The site on this metallo-beta-lactamase domain-containing protein from Phocaeicola vulgatus posed a mixed chemical problem. A strand offered backbone hydrogen bonds, while the neighbouring surface set hydrophobic side chains beside aspartates, which are costly to shield from water. A minibinder of 63 residues had to accommodate both. All structures and binding outcomes here came from computation rather than measurement.

Target sequence: MHAILNTFKSGVGDCVFMRLIKDDATFSIMIDCGKYTPEINLFIKEKLHKHIDLLIVTHIDDDHINGVCEMLIAMPEITIGKIFYNCYQLLSGEGAF

Starting binder: DEEFEEIEFEGDEKLIKIILILLADSFREDVEKIIPLGGTTYHIRFYRDKDGNLNVRIRRIKQ

At the start, the binder's first strand paired with target A3, L5 and T7. Its first helix lay across target V16, M18 and I31 and reached Y88 and L91. Each step made several replacements in the parent, meaning the best design up to that point.

## Step 1: Four strand positions

With F4L, E6D, E8R and L54E, the design came out far behind in the prediction. In the parent, binder F4 rested against target F8, E6 formed a salt bridge with target R19, and E8 hydrogen-bonded to target H2. A shorter aspartate might struggle to span that bridge, but the variant could not be placed reliably, leaving its contacts unknown.

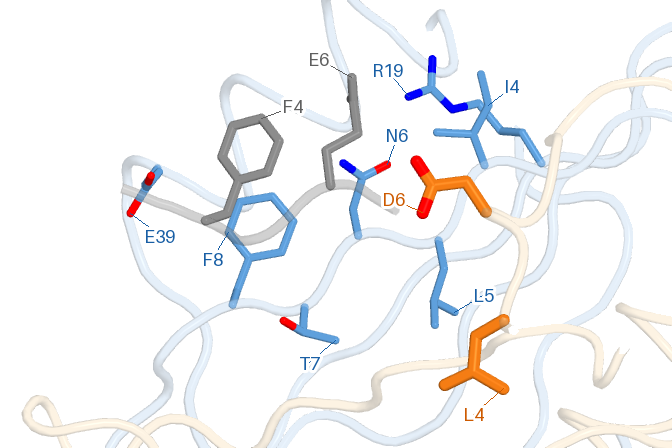
E6D and F4L are overlaid on the parent's pose near target N6, F8 and R19, with old side chains gray, new ones orange and target residues blue. In every panel, a dashed line is a polar contact in that particular model; the text counts only contacts that most of the models share.

## Step 2: Smaller helix side chains

I21T and F27V made binding less likely, by the model. Binder I21 had touched target L91, while the F27 ring had covered a broad patch including target D14, V16, I31 and D32. Valine probably could not cover that surface, although no dependable complex emerged to show it.

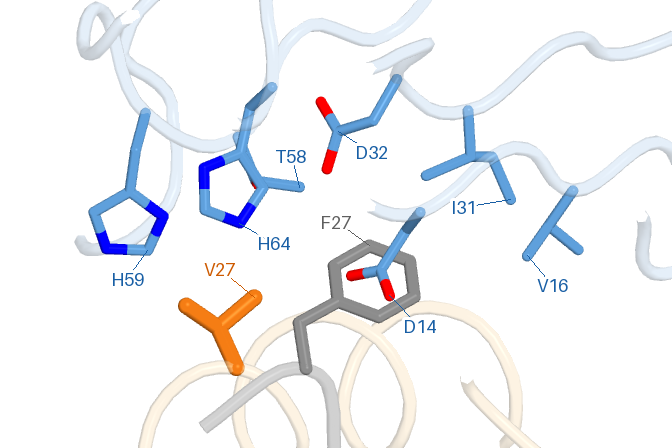
F27V is shown among target D14, V16, I31 and D32.

## Step 3: A charge reversal and the helix face

E6R, L20F, A24T and F27V together fell far behind in the prediction. Arginine put a positive charge where binder E6 had paired with target R19, and the helix replacements altered residues facing target I31 and Y88. Repulsion and poor fit were both plausible, but the new arrangement was too uncertain to interpret.

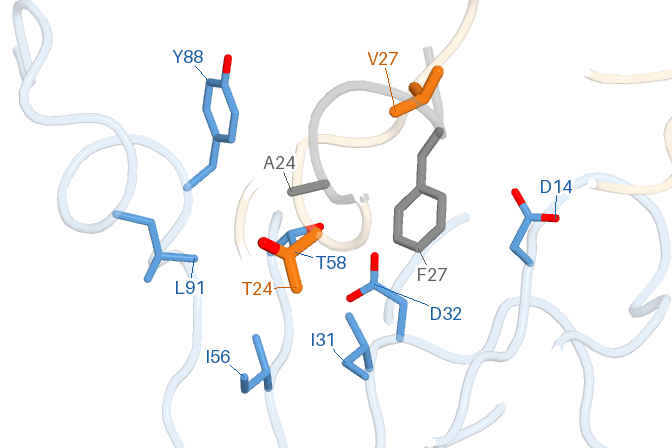
F27V and A24T are overlaid on the parent's pose near target I31, T58 and Y88.

## Step 4: Aliphatic size in the helix

I19V and A24I came out ahead in the prediction, and both were carried forward. Binder position 19 only grazed target M18 before and after. At position 24, alanine had met target Y88, whereas isoleucine reached target T58. The larger side chain may have filled that space better, even though binder I16, I21 and L23 each gave up some contact.

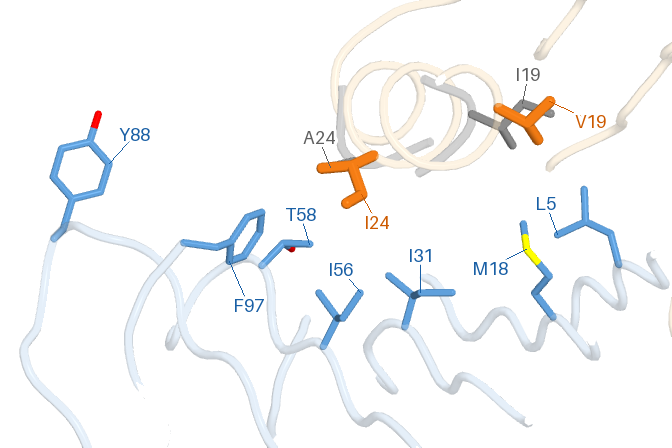
A24I and I19V are shown with target M18, T58 and Y88.

## Step 5: The first strand and a helix lysine

The combination of I7M, E8V, E10P and L23K was much less likely to bind, by the model. Binder M7 added contact with target L5, but V8 and P10 lost the glutamates' hydrogen bonds to target H2. Binder K23 abandoned leucine's contact with target V16, perhaps because charge suited that nonpolar surface poorly. The whole binder shifted, and its F27 left target D14 and V16.

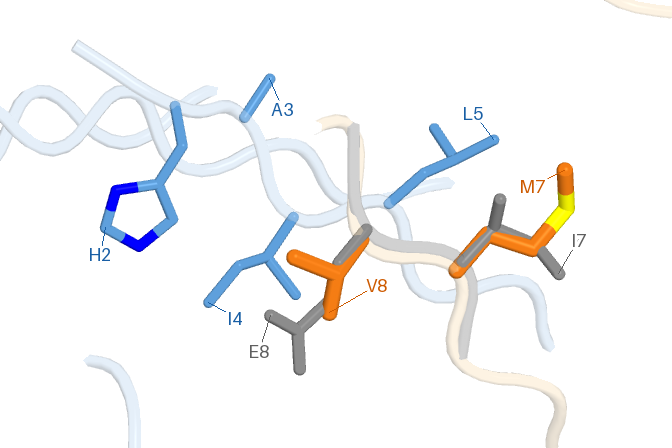
E8V and I7M appear beside target H2, I4 and L5.

## Step 6: Redistributing bulk

F4S, L20F, L23V and I24V left the prediction about level, so the parent stayed. Binder F20 reached additionally to target M18 and L91, V23 added target L5 and I31, and V24 exchanged target T58 for Y88 and L91. Binder S4 still touched target F8 and hydrogen-bonded to target E39, while E10 lost a hydrogen bond to target H2. Broader contact brought no clear predicted benefit.

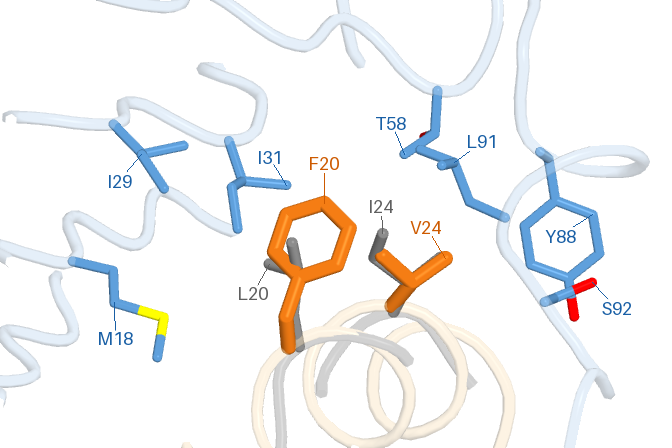
L20F and I24V are shown with target M18, I31, Y88 and L91.

## Step 7: Trimming two strand residues

After I7V and L54A, the design was less likely to bind, by the model. Both positions kept their backbone hydrogen bonds, to target L5 and T7 respectively, and binder A54 even gained contact with T7. The contacts did not explain the decline.

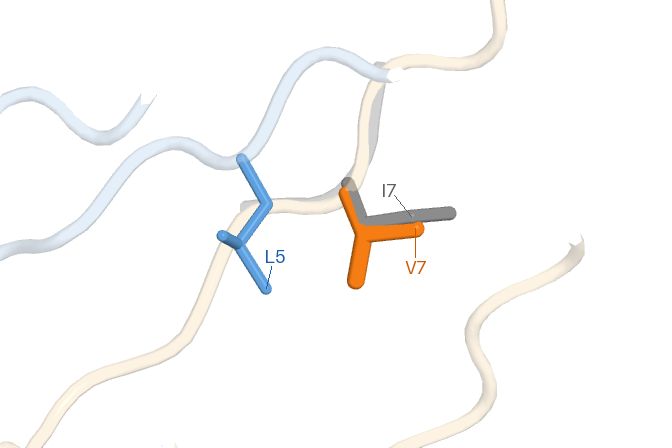
I7V is shown beside target L5.

## Step 8: Rings on the strands

The prediction put I7F, E10Y, R48Y and L54H far behind the parent. Binder F7 preserved the strand pairing, but Y10 lost the hydrogen bonds to target H2, and H54 lost the backbone bond to target T7. Binder Y48 offered target D14 a hydrogen bond in place of a salt bridge. The rings may have been awkward to accommodate together.

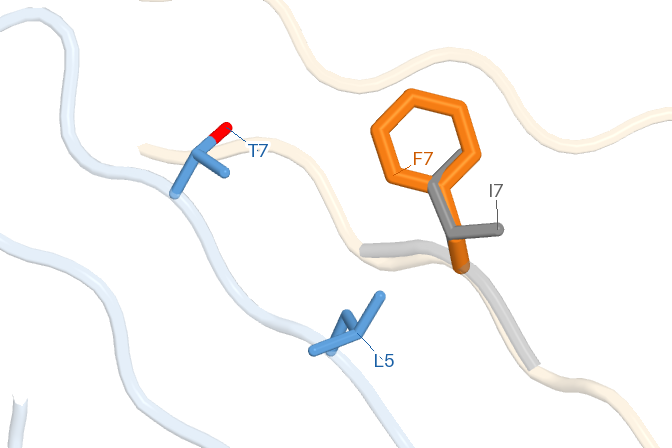
I7F appears with target L5 and T7.

## Step 9: An isomer and three charged positions

I7L, E10D, K17E and R48H made the design more likely to bind, by the model, and it became the parent. Binder L7 kept its backbone bond and now nestled against target L5. Binder H48 lay against target D14, replacing the salt bridge with a hydrogen bond. D10 still bonded to target H2, and position 17 stayed off the interface.

Binder L23 also gained target L5, and L54 and V56 gained target T7, suggesting a closer fit around that strand. No single replacement could take the credit, and methionine at position 7 had also reached L5 in a losing variant.

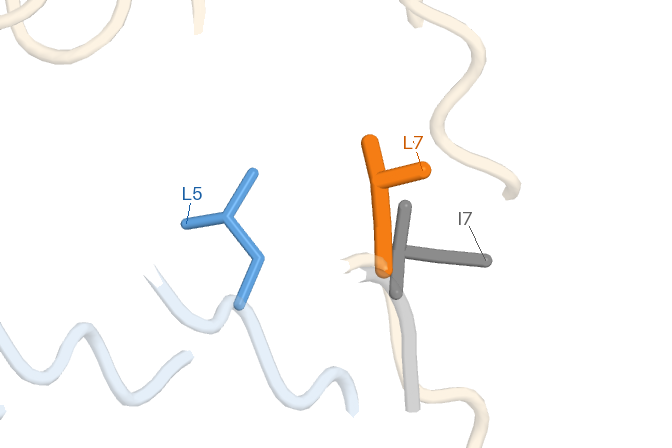
I7L is shown next to target L5.

## Step 10: Exchanging large side chains

E5L, F9L, F27W and L54F came out far behind in the prediction. Binder F9 had lain against target A3 and L5, L54 against target T7, and F27 against target V16 and I31. Tryptophan may have been too large for that last patch, but the model found no convincing placement from which to judge.

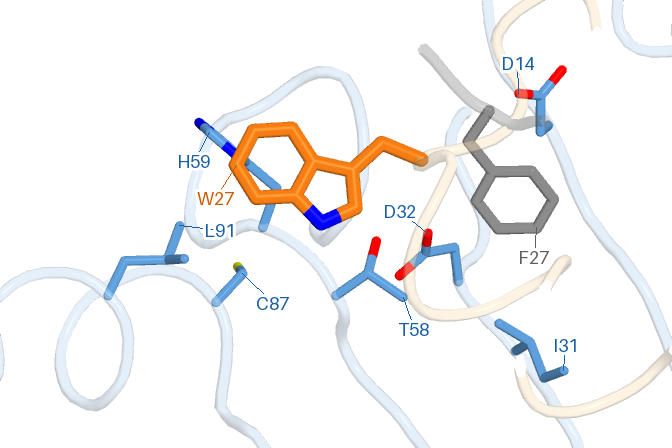
F27W is shown among target D14, I31, D32 and T58.

## Step 11: Polar groups along the helix

By the model, binding became much less likely with E8M, L23K, F27Y and R28S. Methionine could not reproduce binder E8's hydrogen bond to target H2, and lysine introduced charge where L23 had met target L5 and V16. Serine was also much shorter than the arginine that had reached target Y88. These remained suspected causes, since the variant's position was unresolved.

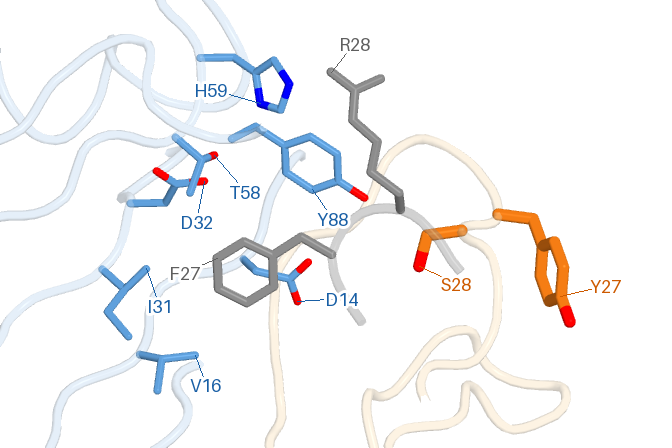
F27Y and R28S are overlaid on the parent's pose near target D14, D32 and Y88.

## Step 12: Two phenylalanines

F9I with F27K landed far behind in the prediction. Binder I9 kept its backbone bond to target A3 but lost the ring's contacts with A3 and L5. Binder K27 merely brushed target D14, D32 and T58, without reaching V16 or I31. Hydrogen bonds from binder E8 and D10 to target H2 also disappeared, suggesting that both strand and helix had loosened.

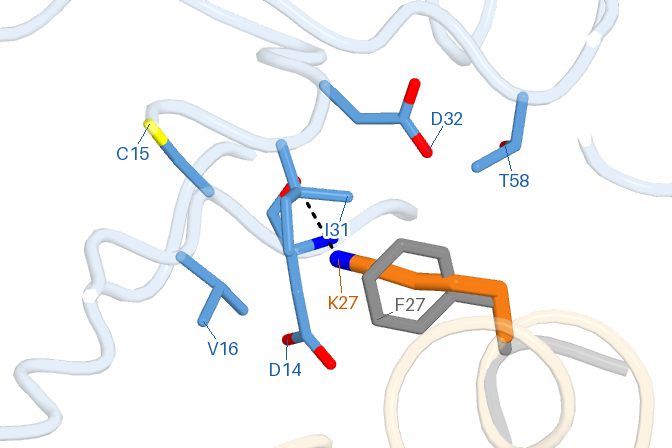
F27K appears with target D14, V16, I31 and D32.

## Step 13: The loop and the helix

The variant carrying G11L and I24K was much less likely to bind, by the model. Binder G11 had made a backbone bond to target M1, and I24 had sat among target T58, Y88 and L91. Leucine might have strained the loop, or lysine might have resisted burial, but there was no trustworthy complex to distinguish the two.

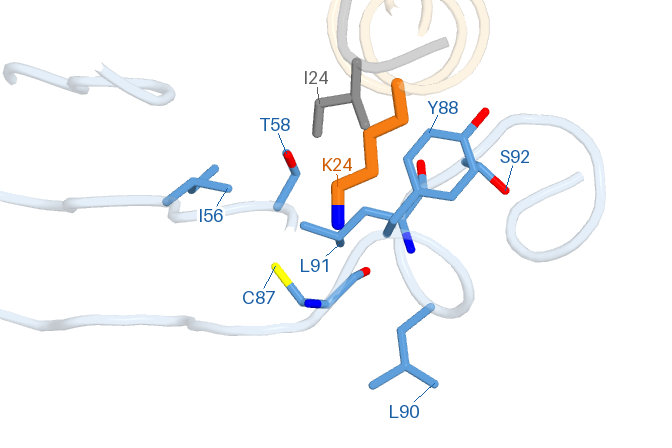
I24K is overlaid on the parent's pose near target T58, Y88 and L91.

## Step 14: Arginine, proline and two rings

E3R, D25F, R28P and I58Y put the design far behind in the prediction. Binder R3 found target F8 and F43 but lost the backbone bond to target K9. Binder F25 and Y58 made no lasting target contact, and P28 lost arginine's contact with target Y88. Proline, which lacks a backbone NH, may also have disturbed the helix.

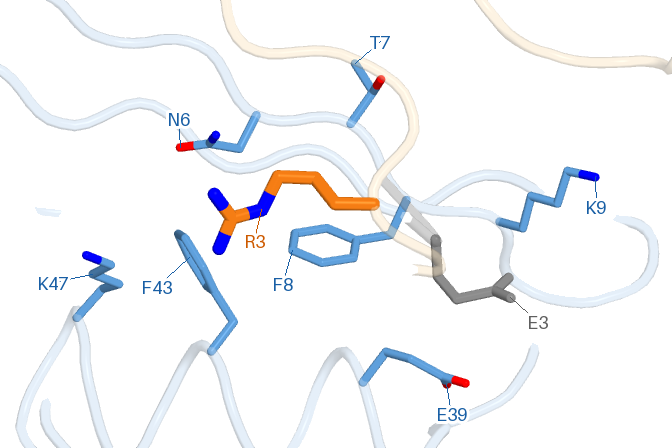
E3R is shown with target F8, K9, E39 and F43.

## Step 15: Along the binder's sheet

F4L, E6D, D10S and H48Q made binding far less likely, by the model. The parent had used these positions to contact target F8, R19, H2 and D14, respectively. Polar interactions depend on reach and direction, so modest changes may have added up, though the variant's own contacts could not be established.

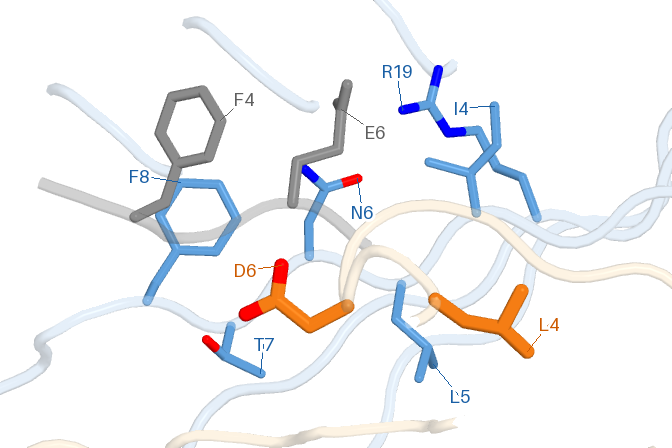
E6D and F4L are overlaid on the parent's pose beside target N6, F8 and R19.

## Step 16: Shifting the net charge

With E3N, E5Q, G11A and I21R, the design came out ahead in the prediction and became the parent. Binder N3, Q5 and A11 kept their backbone bonds to target K9, T7 and M1. Binder E3 had lain close to target E39, so a neutral amide plausibly relieved repulsion while preserving the pairing that arginine had lost.

Binder R21 only skimmed the target, where isoleucine had contacted target S92, A96 and F97. Elsewhere, binder I16 regained target M18, and D10 lost its bond to target H2. The individual contributions could not be separated.

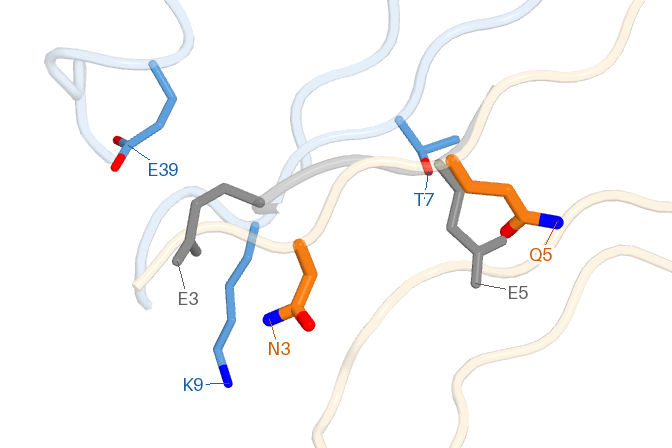
E5Q and E3N appear with target T7, K9 and E39.

## Step 17: Two threonines

F4T and I18T fell behind in the prediction. Binder T4 still touched target F8, and position 18 had no persistent target contact in either design. The contacts offered no clear reason.

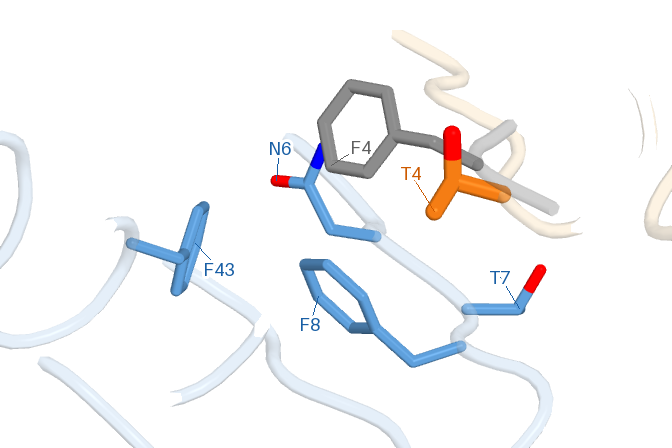
F4T is shown near target N6, F8 and F43.

## Step 18: An alanine and a lysine

Q5A and F27K were together less likely to bind, by the model. Binder A5 kept the backbone bond to target T7. This time binder K27 formed salt bridges with target D14 and D32 and touched target Y88, but it again lacked the ring's contacts with target V16 and I31. Charge pairing apparently did not repay the lost nonpolar contact.

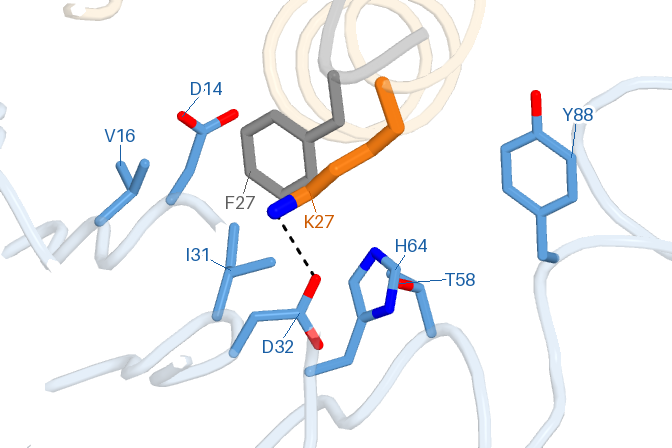
F27K is shown among target D14, V16, I31, D32 and Y88.

## The resulting design

The best design came from step 16 and stood far ahead of the start in the prediction, with a confidently modelled interface. It carried I19V and A24I, then I7L, E10D, K17E and R48H, and lastly E3N, E5Q, G11A and I21R.

Final binder: DENFQELEFDADEKLIEIVLRLLIDSFREDVEKIIPLGGTTYHIRFYHDKDGNLNVRIRRIKQ

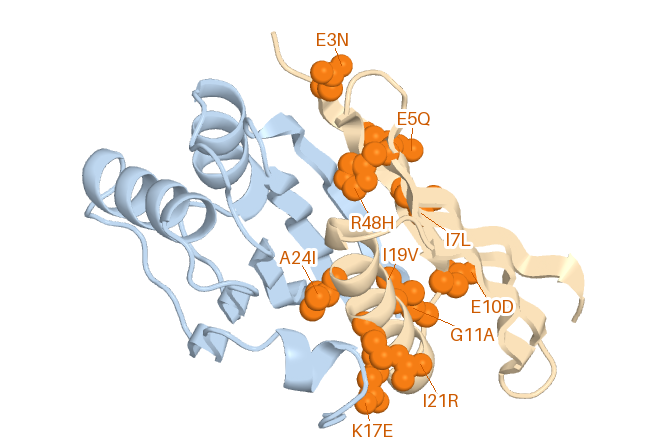
The whole final complex is shown with the target pale blue, the binder pale orange and side chains that differ from the start as orange spheres.

## What this target wanted

The predictions favored continuous backbone pairing from binder positions 3, 5, 7, 9 and 11 to target K9, T7, L5, A3 and M1. The preferred strand had neutral amides at 3 and 5, with leucine at 7 and phenylalanine at 9 against target L5. It retained glutamates at 6 and 8 for target R19 and H2. Alongside it, binder H48 hydrogen-bonded to target D14, and binder L54 and V56 rested against target T7.

On the helix, the predictions favored nonpolar residues at 16, 19, 20 and 23 over the surface around target V16 and M18. They also favored a branched aliphatic residue at 24 among target T58, Y88 and L91, and phenylalanine at 27 across target V16, I31 and the neighbouring aspartates.

Every variant that replaced binder E6, E8, F9, F27 or L54 came out behind, although none of those replacements was tested alone. With the same caution, the predictions argued against lysine at 23, 24 or 27, proline at 10 or 28, and trading backbone hydrogen bonds for side-chain contacts.